Designing a nanobody against a DUF3820 family protein

Our target is a DUF3820 family protein from Bacteroidota, or possibly one domain of it. The site we will look at is mostly helical and takes in the start of the chain and a stretch toward its far end.

The target sequence: MNKEILIEIVQTKMPFGKYKGVTIADIPVHYLEWFKSKGFPQGKLGILLSTTLEIKSNGLEEIIYNLKKLYGNKD

The starting nanobody: QVQLVESGGGLVQAGGSLRLSCAASGYTGGITKRGWFRQAPGKEREGVAAMYVKFEFTLYADSVKGRFTISRDKGKNTVYLQMDSLKPEDTATYYCAAEERLSRTEPITHWGQGTQVTVSS

Structure prediction before any mutation:
């Protein structure tokens, strides 16, 4: 797992869809599961979405909380 | 089931370094987080450093950031705490811990027996 990818999930906004403008790390797990069933987008966005799903599916949201504290945009 | 054994504690002068080891044995497949806590006499146990094993994401208490480093031996279930620039206030019993998570429900924490670190001025 690349540390840069973890930082990016709390710094990147979803570029389209129902959660456009929402930080990737804040997208609900059920929407990410739906994305997995349809196939994640190619490239970095797909990596960010699949990484976020992996964290949330394992009940590890504490990682996201701490990433936001350390690297997140305040506003 | 999961057993944790600490080693590497001892007496060291201020400014010195020490490396603690925590070997895990037994079934480790559900372990998601490894960490170090410490407790000085009359004080509450506090977290020092943690690592989320699958993601290798690390966290540190503000009081040790930049001085302590948590790491893992590749190929072994051993986690280390490298403690540099030690201060008398780092004196405590250090415990390793492993968090087991089988689902999204409440995790189970496994503790080692503790190892004493004493930093003299």
């Amino acid at each position: 797992m690349n540390k840069e990818i973890l930082i990016e999930i709390v710094q990147t906004k979803m570029p389209f869809g129902k959660y456009k403008g929402v930080t990737i790390a804040d997208i609900p797990v059920h929407y990410l599961e739906w994305f997995k069933s349809k196939g994640f987008p190619q490239g970095k966005l797909g990596i960010l979405l699949s990484t976020t799903l992996e964290i949330k599916s394992n009940g590890l949201e504490e990682i996201i909380y701490n990433l936001k504290k350390l690297y997140g945009n305040k506003d | 089931q999961v057993q944790l054994v600490e080693s590497g504690g001892g007496l060291v002068q201020a400014g010195g370094s020490l490396r603690l080891s925590c070997a895990a044995s037994g079934y480790t497949g559900g372990i998601t987080k490894r960490g170090w806590f410490r407790q000085a006499p009359g004080k509450e146990r506090e977290g020092v450093a943690a690592m989320y094993v699958k993601f290798e994401f690390t966290l540190y208490a503000d009081s040790v950031k930049g001085r302590f480093t948590i790491s893992r031996d590749k190929g072994k279930n051993t986690v280390y705490l490298q403690m540099d620039s030690l201060k008398p206030e780092d004196t405590a019993t250090y415990y390793c811990a492993a968090e087991e998570r089988l689902s999204r429900t409440e995790p189970i924490t496994h503790w080692g027996q503790g190892t004493q670190v004493t930093v003299s001025s």

Residues are numbered sequentially along each chain, without an antibody numbering scheme. None of these binders has been made or tested, so every structure and outcome is a prediction. Each round makes one substitution in the reference, our best design so far. At first that is the starting nanobody, which has no reliable placement on the target.

We begin in the binder's CDR3 with R101H, which ranks lower. Neither version settles into a dependable pose, so we have no contacts to explain the difference.

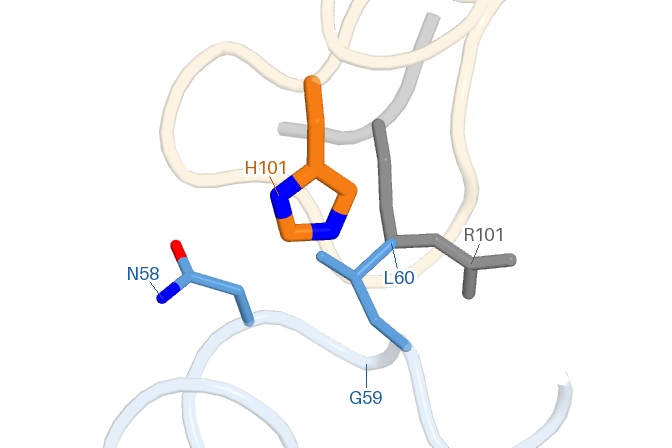
R101H near target N58, G59 and L60, with the old side chain in gray, the new one in orange and target residues in blue. These views use one predicted model apiece and draw its polar contacts as dashes; the text follows the consensus of the predictions, so the two can differ.

Round two makes Y52F in CDR2, and the design ranks higher. A credible complex now appears, with the binder's F52 resting against target E62 and I63. Only a hydroxyl has gone, which suggests that this spot prefers a wholly nonpolar ring. We carry F52 forward.

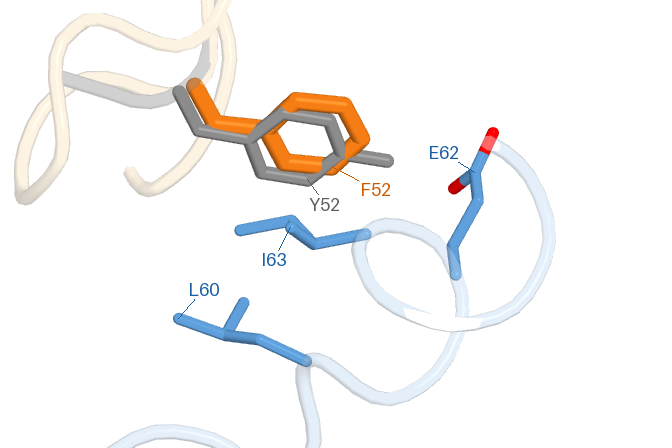
Y52F beside target L60, E62 and I63.

Next comes R101D, ranking far lower. The arginine only grazes target N58 and G59, yet with aspartate the pose becomes uncertain. So light a contact hardly explains the drop, though a new negative charge may be unwelcome at a site that includes target E54 and E62.

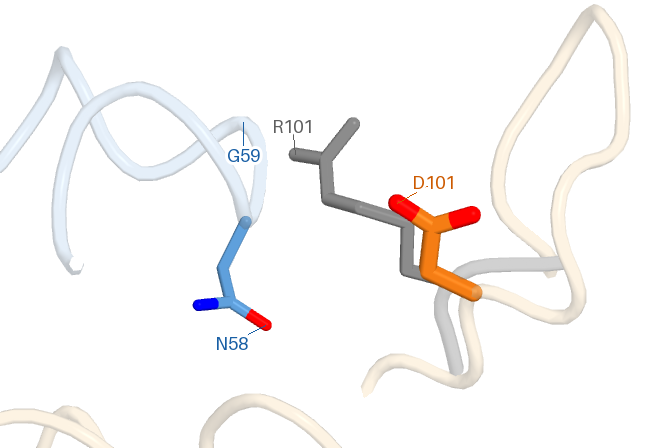
R101D laid onto the earlier design's pose, near target N58 and G59.

With F55S, in CDR2, the design falls far below the reference. The phenylalanine lies against target M1, L6, E54, I55, L60 and I63, a largely hydrophobic patch. Serine is small and polar, probably leaving that patch uncovered, and no reliable pose remains.

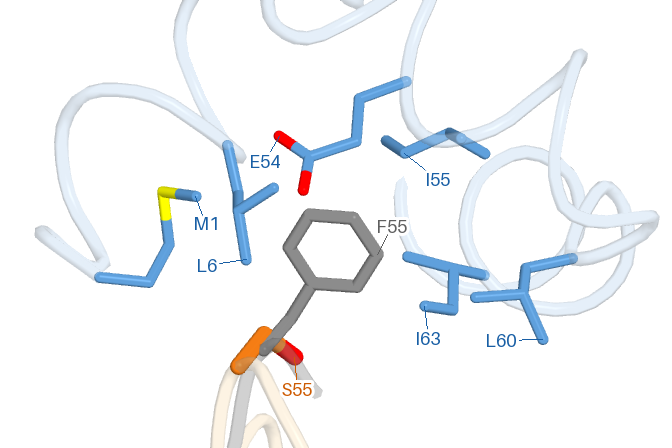
F55S laid onto the earlier design's pose, with target M1, L6, E54, I55, L60 and I63.

Round five tries F57V, and it ranks much lower. The binder's F57 covers target L6, I63, N66 and L67, whereas the valine variant cannot be placed with confidence. Valine is hydrophobic too, so the likely problem is its short reach and lack of a broad, flat face.

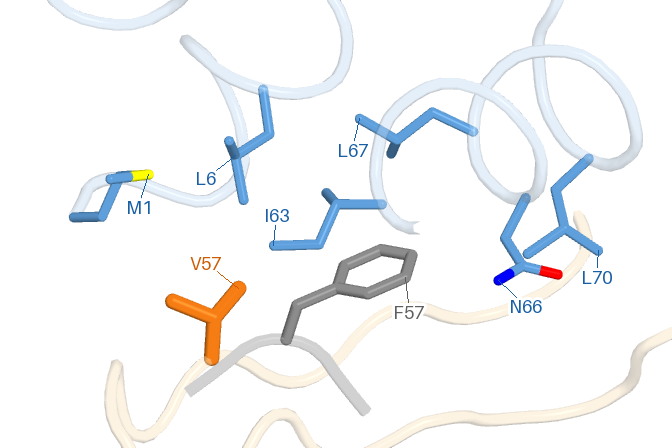
F57V with target M1, L6, I63, N66, L67 and L70.

F52L ranks far lower as well. Where the ring meets target E62 and I63, leucine gives no convincing complex. Being nonpolar is apparently not enough here, and shape seems to matter.

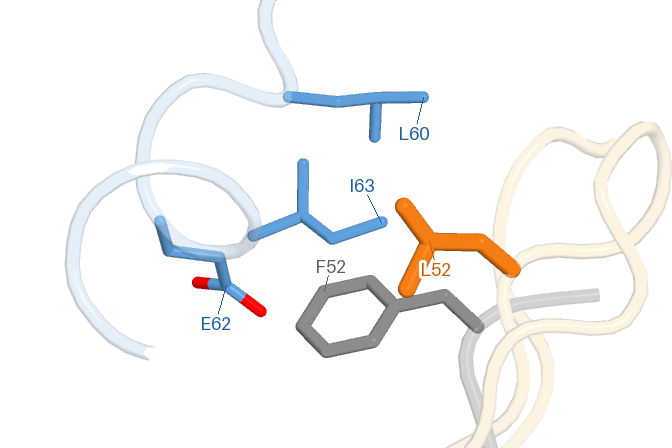
F52L beside target L60, E62 and I63.

In round seven, F55W ranks higher. Tryptophan touches the same target residues as phenylalanine, from M1 and L6 across to L60 and I63, and its larger ring system plausibly covers them more fully. Elsewhere, the binder's R104 gains contact with target S57 and a salt bridge to E61, which may contribute. W55 joins F52 in the reference.

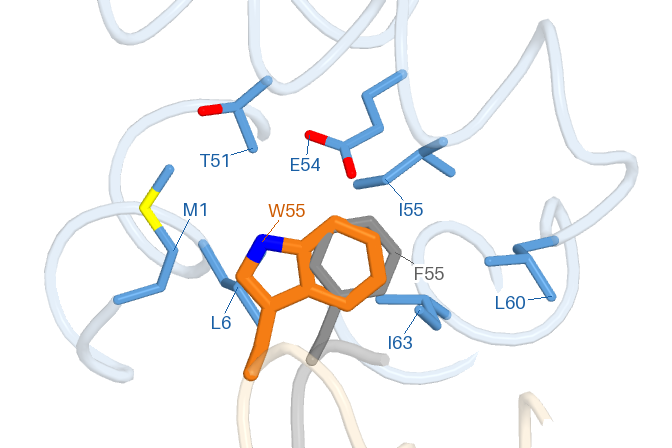
F55W with target M1, L6, T51, E54, I55, L60 and I63.

Turning to CDR1, we make T32Y, and the design moves up the ranking. Threonine touches only target L60. Tyrosine keeps that contact, reaches N58 and forms a hydrogen bond with it. A ring with a polar tip seems well suited to a place where a leucine and an asparagine lie close together. We keep Y32.

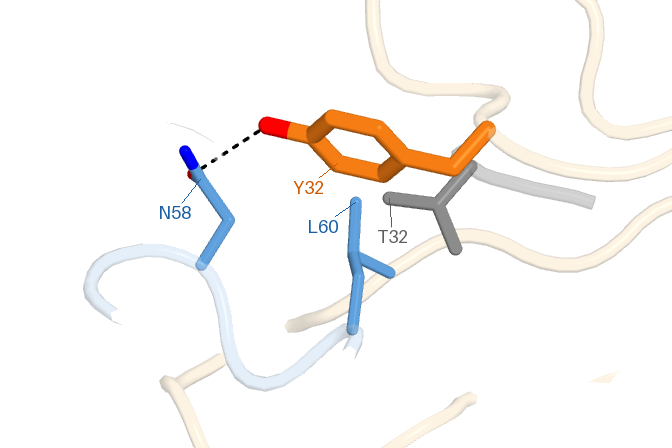
T32Y beside target N58 and L60.

Round nine, F52H, ranks far lower. Histidine still lies against target E62 and I63 and even adds a hydrogen bond to E62. But the binder's K54 loses target M1, and its F57 loses K3 and L70. The smaller, more polar ring may shift how CDR2 sits, so a bond gained in one place comes with packing lost in others.

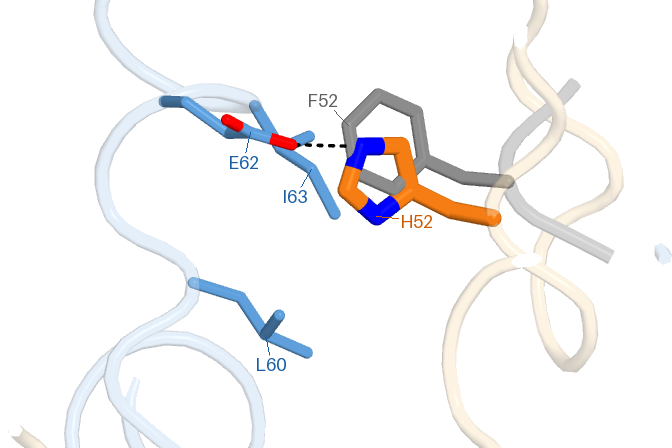
F52H beside target L60, E62 and I63.

R101Q then ranks lower. In the current reference, the arginine hydrogen-bonds to the backbone of target G59 and leans on L60. Glutamine does neither and merely brushes N58, which probably accounts for the decline.

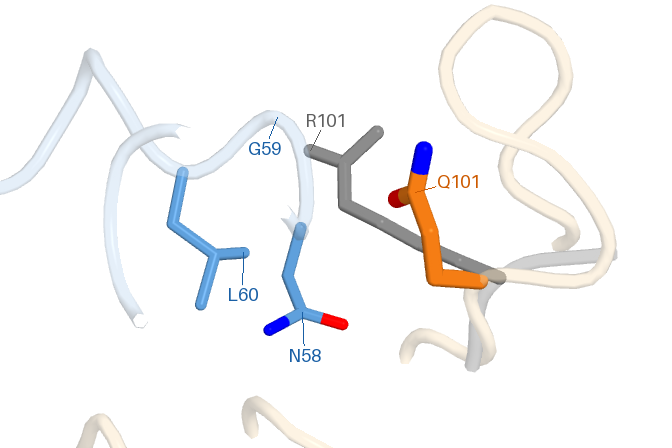
R101Q near target N58, G59 and L60.

Round eleven returns to R101H, and this time it ranks higher. Histidine retains the contact with target L60 and hydrogen-bonds to the backbone of N58 instead of G59. The binder's Y32 also gains packing and a hydrogen bond with target E54, although its E99 now comes close to target E62, a potentially repulsive pairing.

The same substitution ranked lower in round one, before F52, W55 and Y32 were present. Its value evidently depends on its surroundings, perhaps because histidine helps only once the rest of the interface holds it in place. H101 enters the reference.

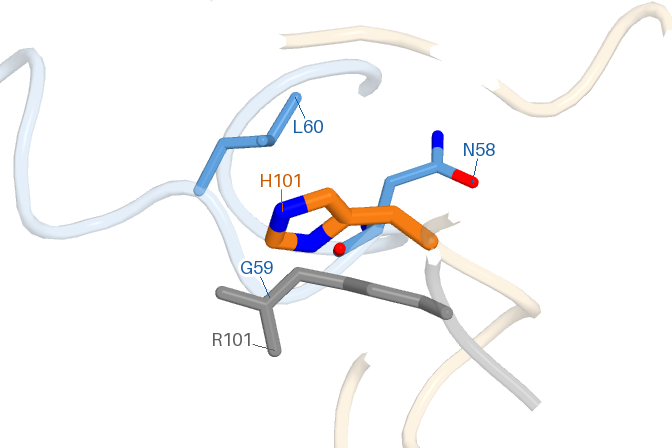
R101H near target N58, G59 and L60.

Next, W55D ranks far lower. Tryptophan by now spans target M1, L6, T51, E54, I55, L60 and I63, and its backbone hydrogen-bonds to that of K3. With aspartate there is no trustworthy pose. A short, charged side chain is presumably a poor match for so much nonpolar surface, especially beside target E54.

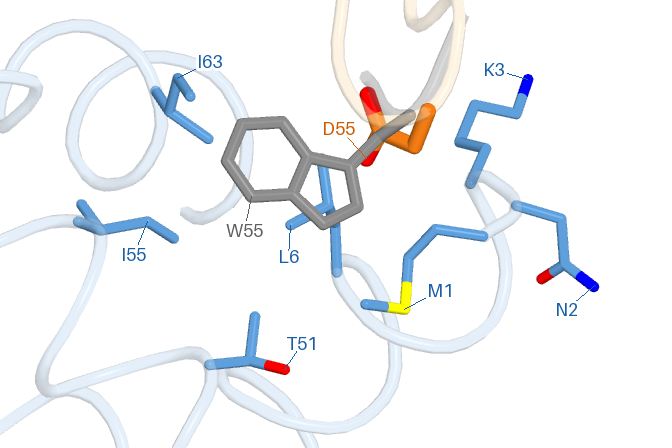
W55D laid onto the earlier design's pose, with target M1, N2, K3, L6, T51, I55 and I63.

W55E also lands far below the reference, again without a dependable pose. Glutamate reaches a little farther than aspartate, but it brings the same charge and seems no better able to replace the ring on that hydrophobic patch.

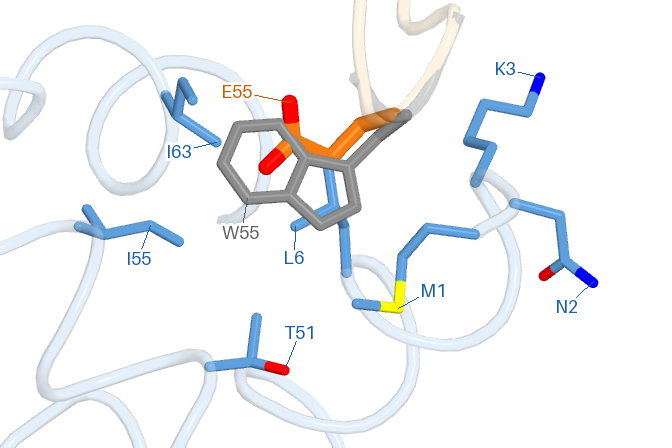
W55E laid onto the earlier design's pose, with target M1, N2, K3, L6, T51, I55 and I63.

Round fourteen revisits F52L in the present reference, and it ranks much lower. This time we can see a pose. Leucine keeps target I63 but loses E62, while the binder's W55 comes away from L60 and I63, and its F57 from N66. As with histidine, the losses spread, suggesting that F52 helps seat its aromatic neighbors.

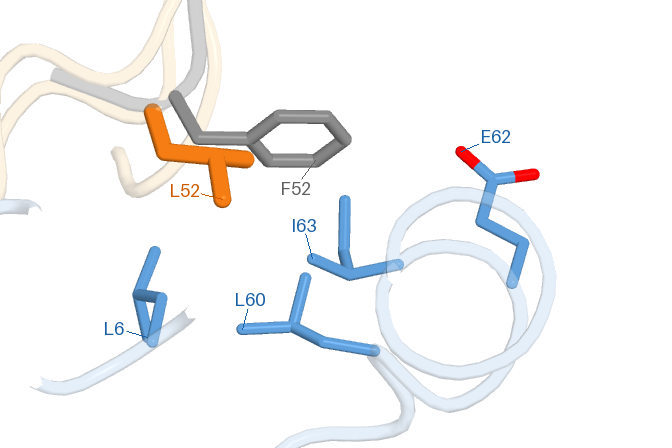
F52L with target L6, L60, E62 and I63.

With F52E, the ranking drops steeply. The ring that rests on target E62 and I63 is gone, and the binder's placement becomes uncertain. Glutamate would put one negative charge beside another and offer the isoleucine little to pack against.

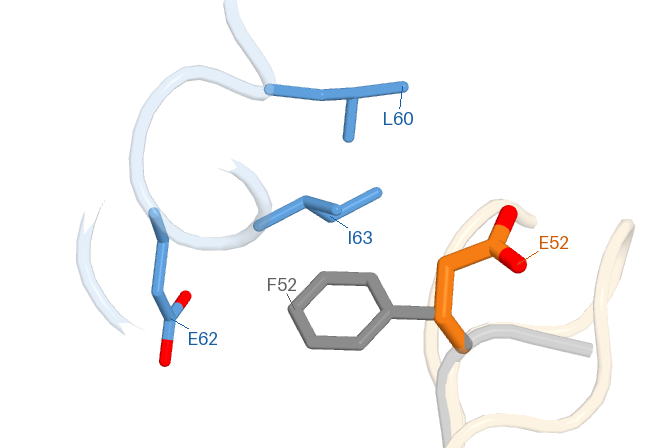
F52E laid onto the earlier design's pose, beside target L60, E62 and I63.

F57R ranks far lower. Phenylalanine here contacts target K3, L6, I63, N66, L67 and L70, and the arginine variant has no reliable pose. Arginine has the length that valine lacks, but it is flexible and charged, probably a poor fit among these leucines and next to K3.

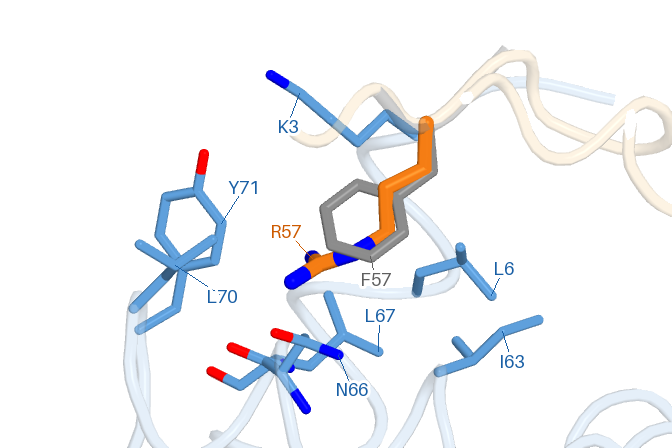
F57R with target K3, L6, I63, N66, L67, L70 and Y71.

The best design overall is therefore the reference from round eleven, carrying T32Y, Y52F, F55W and R101H. It ranks far higher than the start, and its interface is predicted with confidence.

Its sequence: QVQLVESGGGLVQAGGSLRLSCAASGYTGGIYKRGWFRQAPGKEREGVAAMFVKWEFTLYADSVKGRFTISRDKGKNTVYLQMDSLKPEDTATYYCAAEEHLSRTEPITHWGQGTQVTVSS

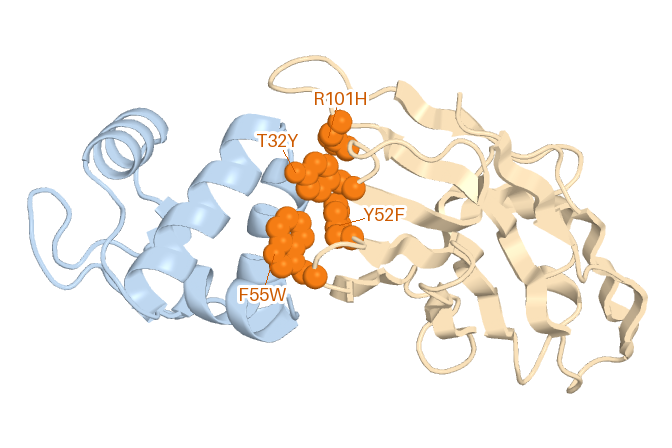
The whole final complex, with the target in pale blue, the binder in pale orange and the side chains that differ from the start as orange spheres.

So what does this target want from a binder? Above all, the predictions favor a cluster of aromatic side chains in CDR2. They favor phenylalanine at 52 against target E62 and I63, tryptophan at 55 over the patch around M1, L6, I55 and L60, and phenylalanine at 57 against L6, I63, L67 and L70.

Beside that core, they favor rings that can also hydrogen-bond. The binder's Y32 bonds to target E54 and, once the other substitutions are in place, its H101 bonds to the backbone of N58, with both resting on L60. The model also shows salt bridges from binder K33 to target E62 and from binder K54 to target E54, along with binder L59 against N66 and R104 against S57, though no round varies those binder positions.

The predictions argue against smaller or charged side chains at 52, 55 and 57, even hydrophobic ones such as leucine at 52 or valine at 57. They disfavor a polar ring at 52, glutamine at 101, and acidic residues at 52, 55 or 101. What they reward is broad aromatic coverage of the hydrophobic patch, with hydrogen bonds added around it where they cost no packing.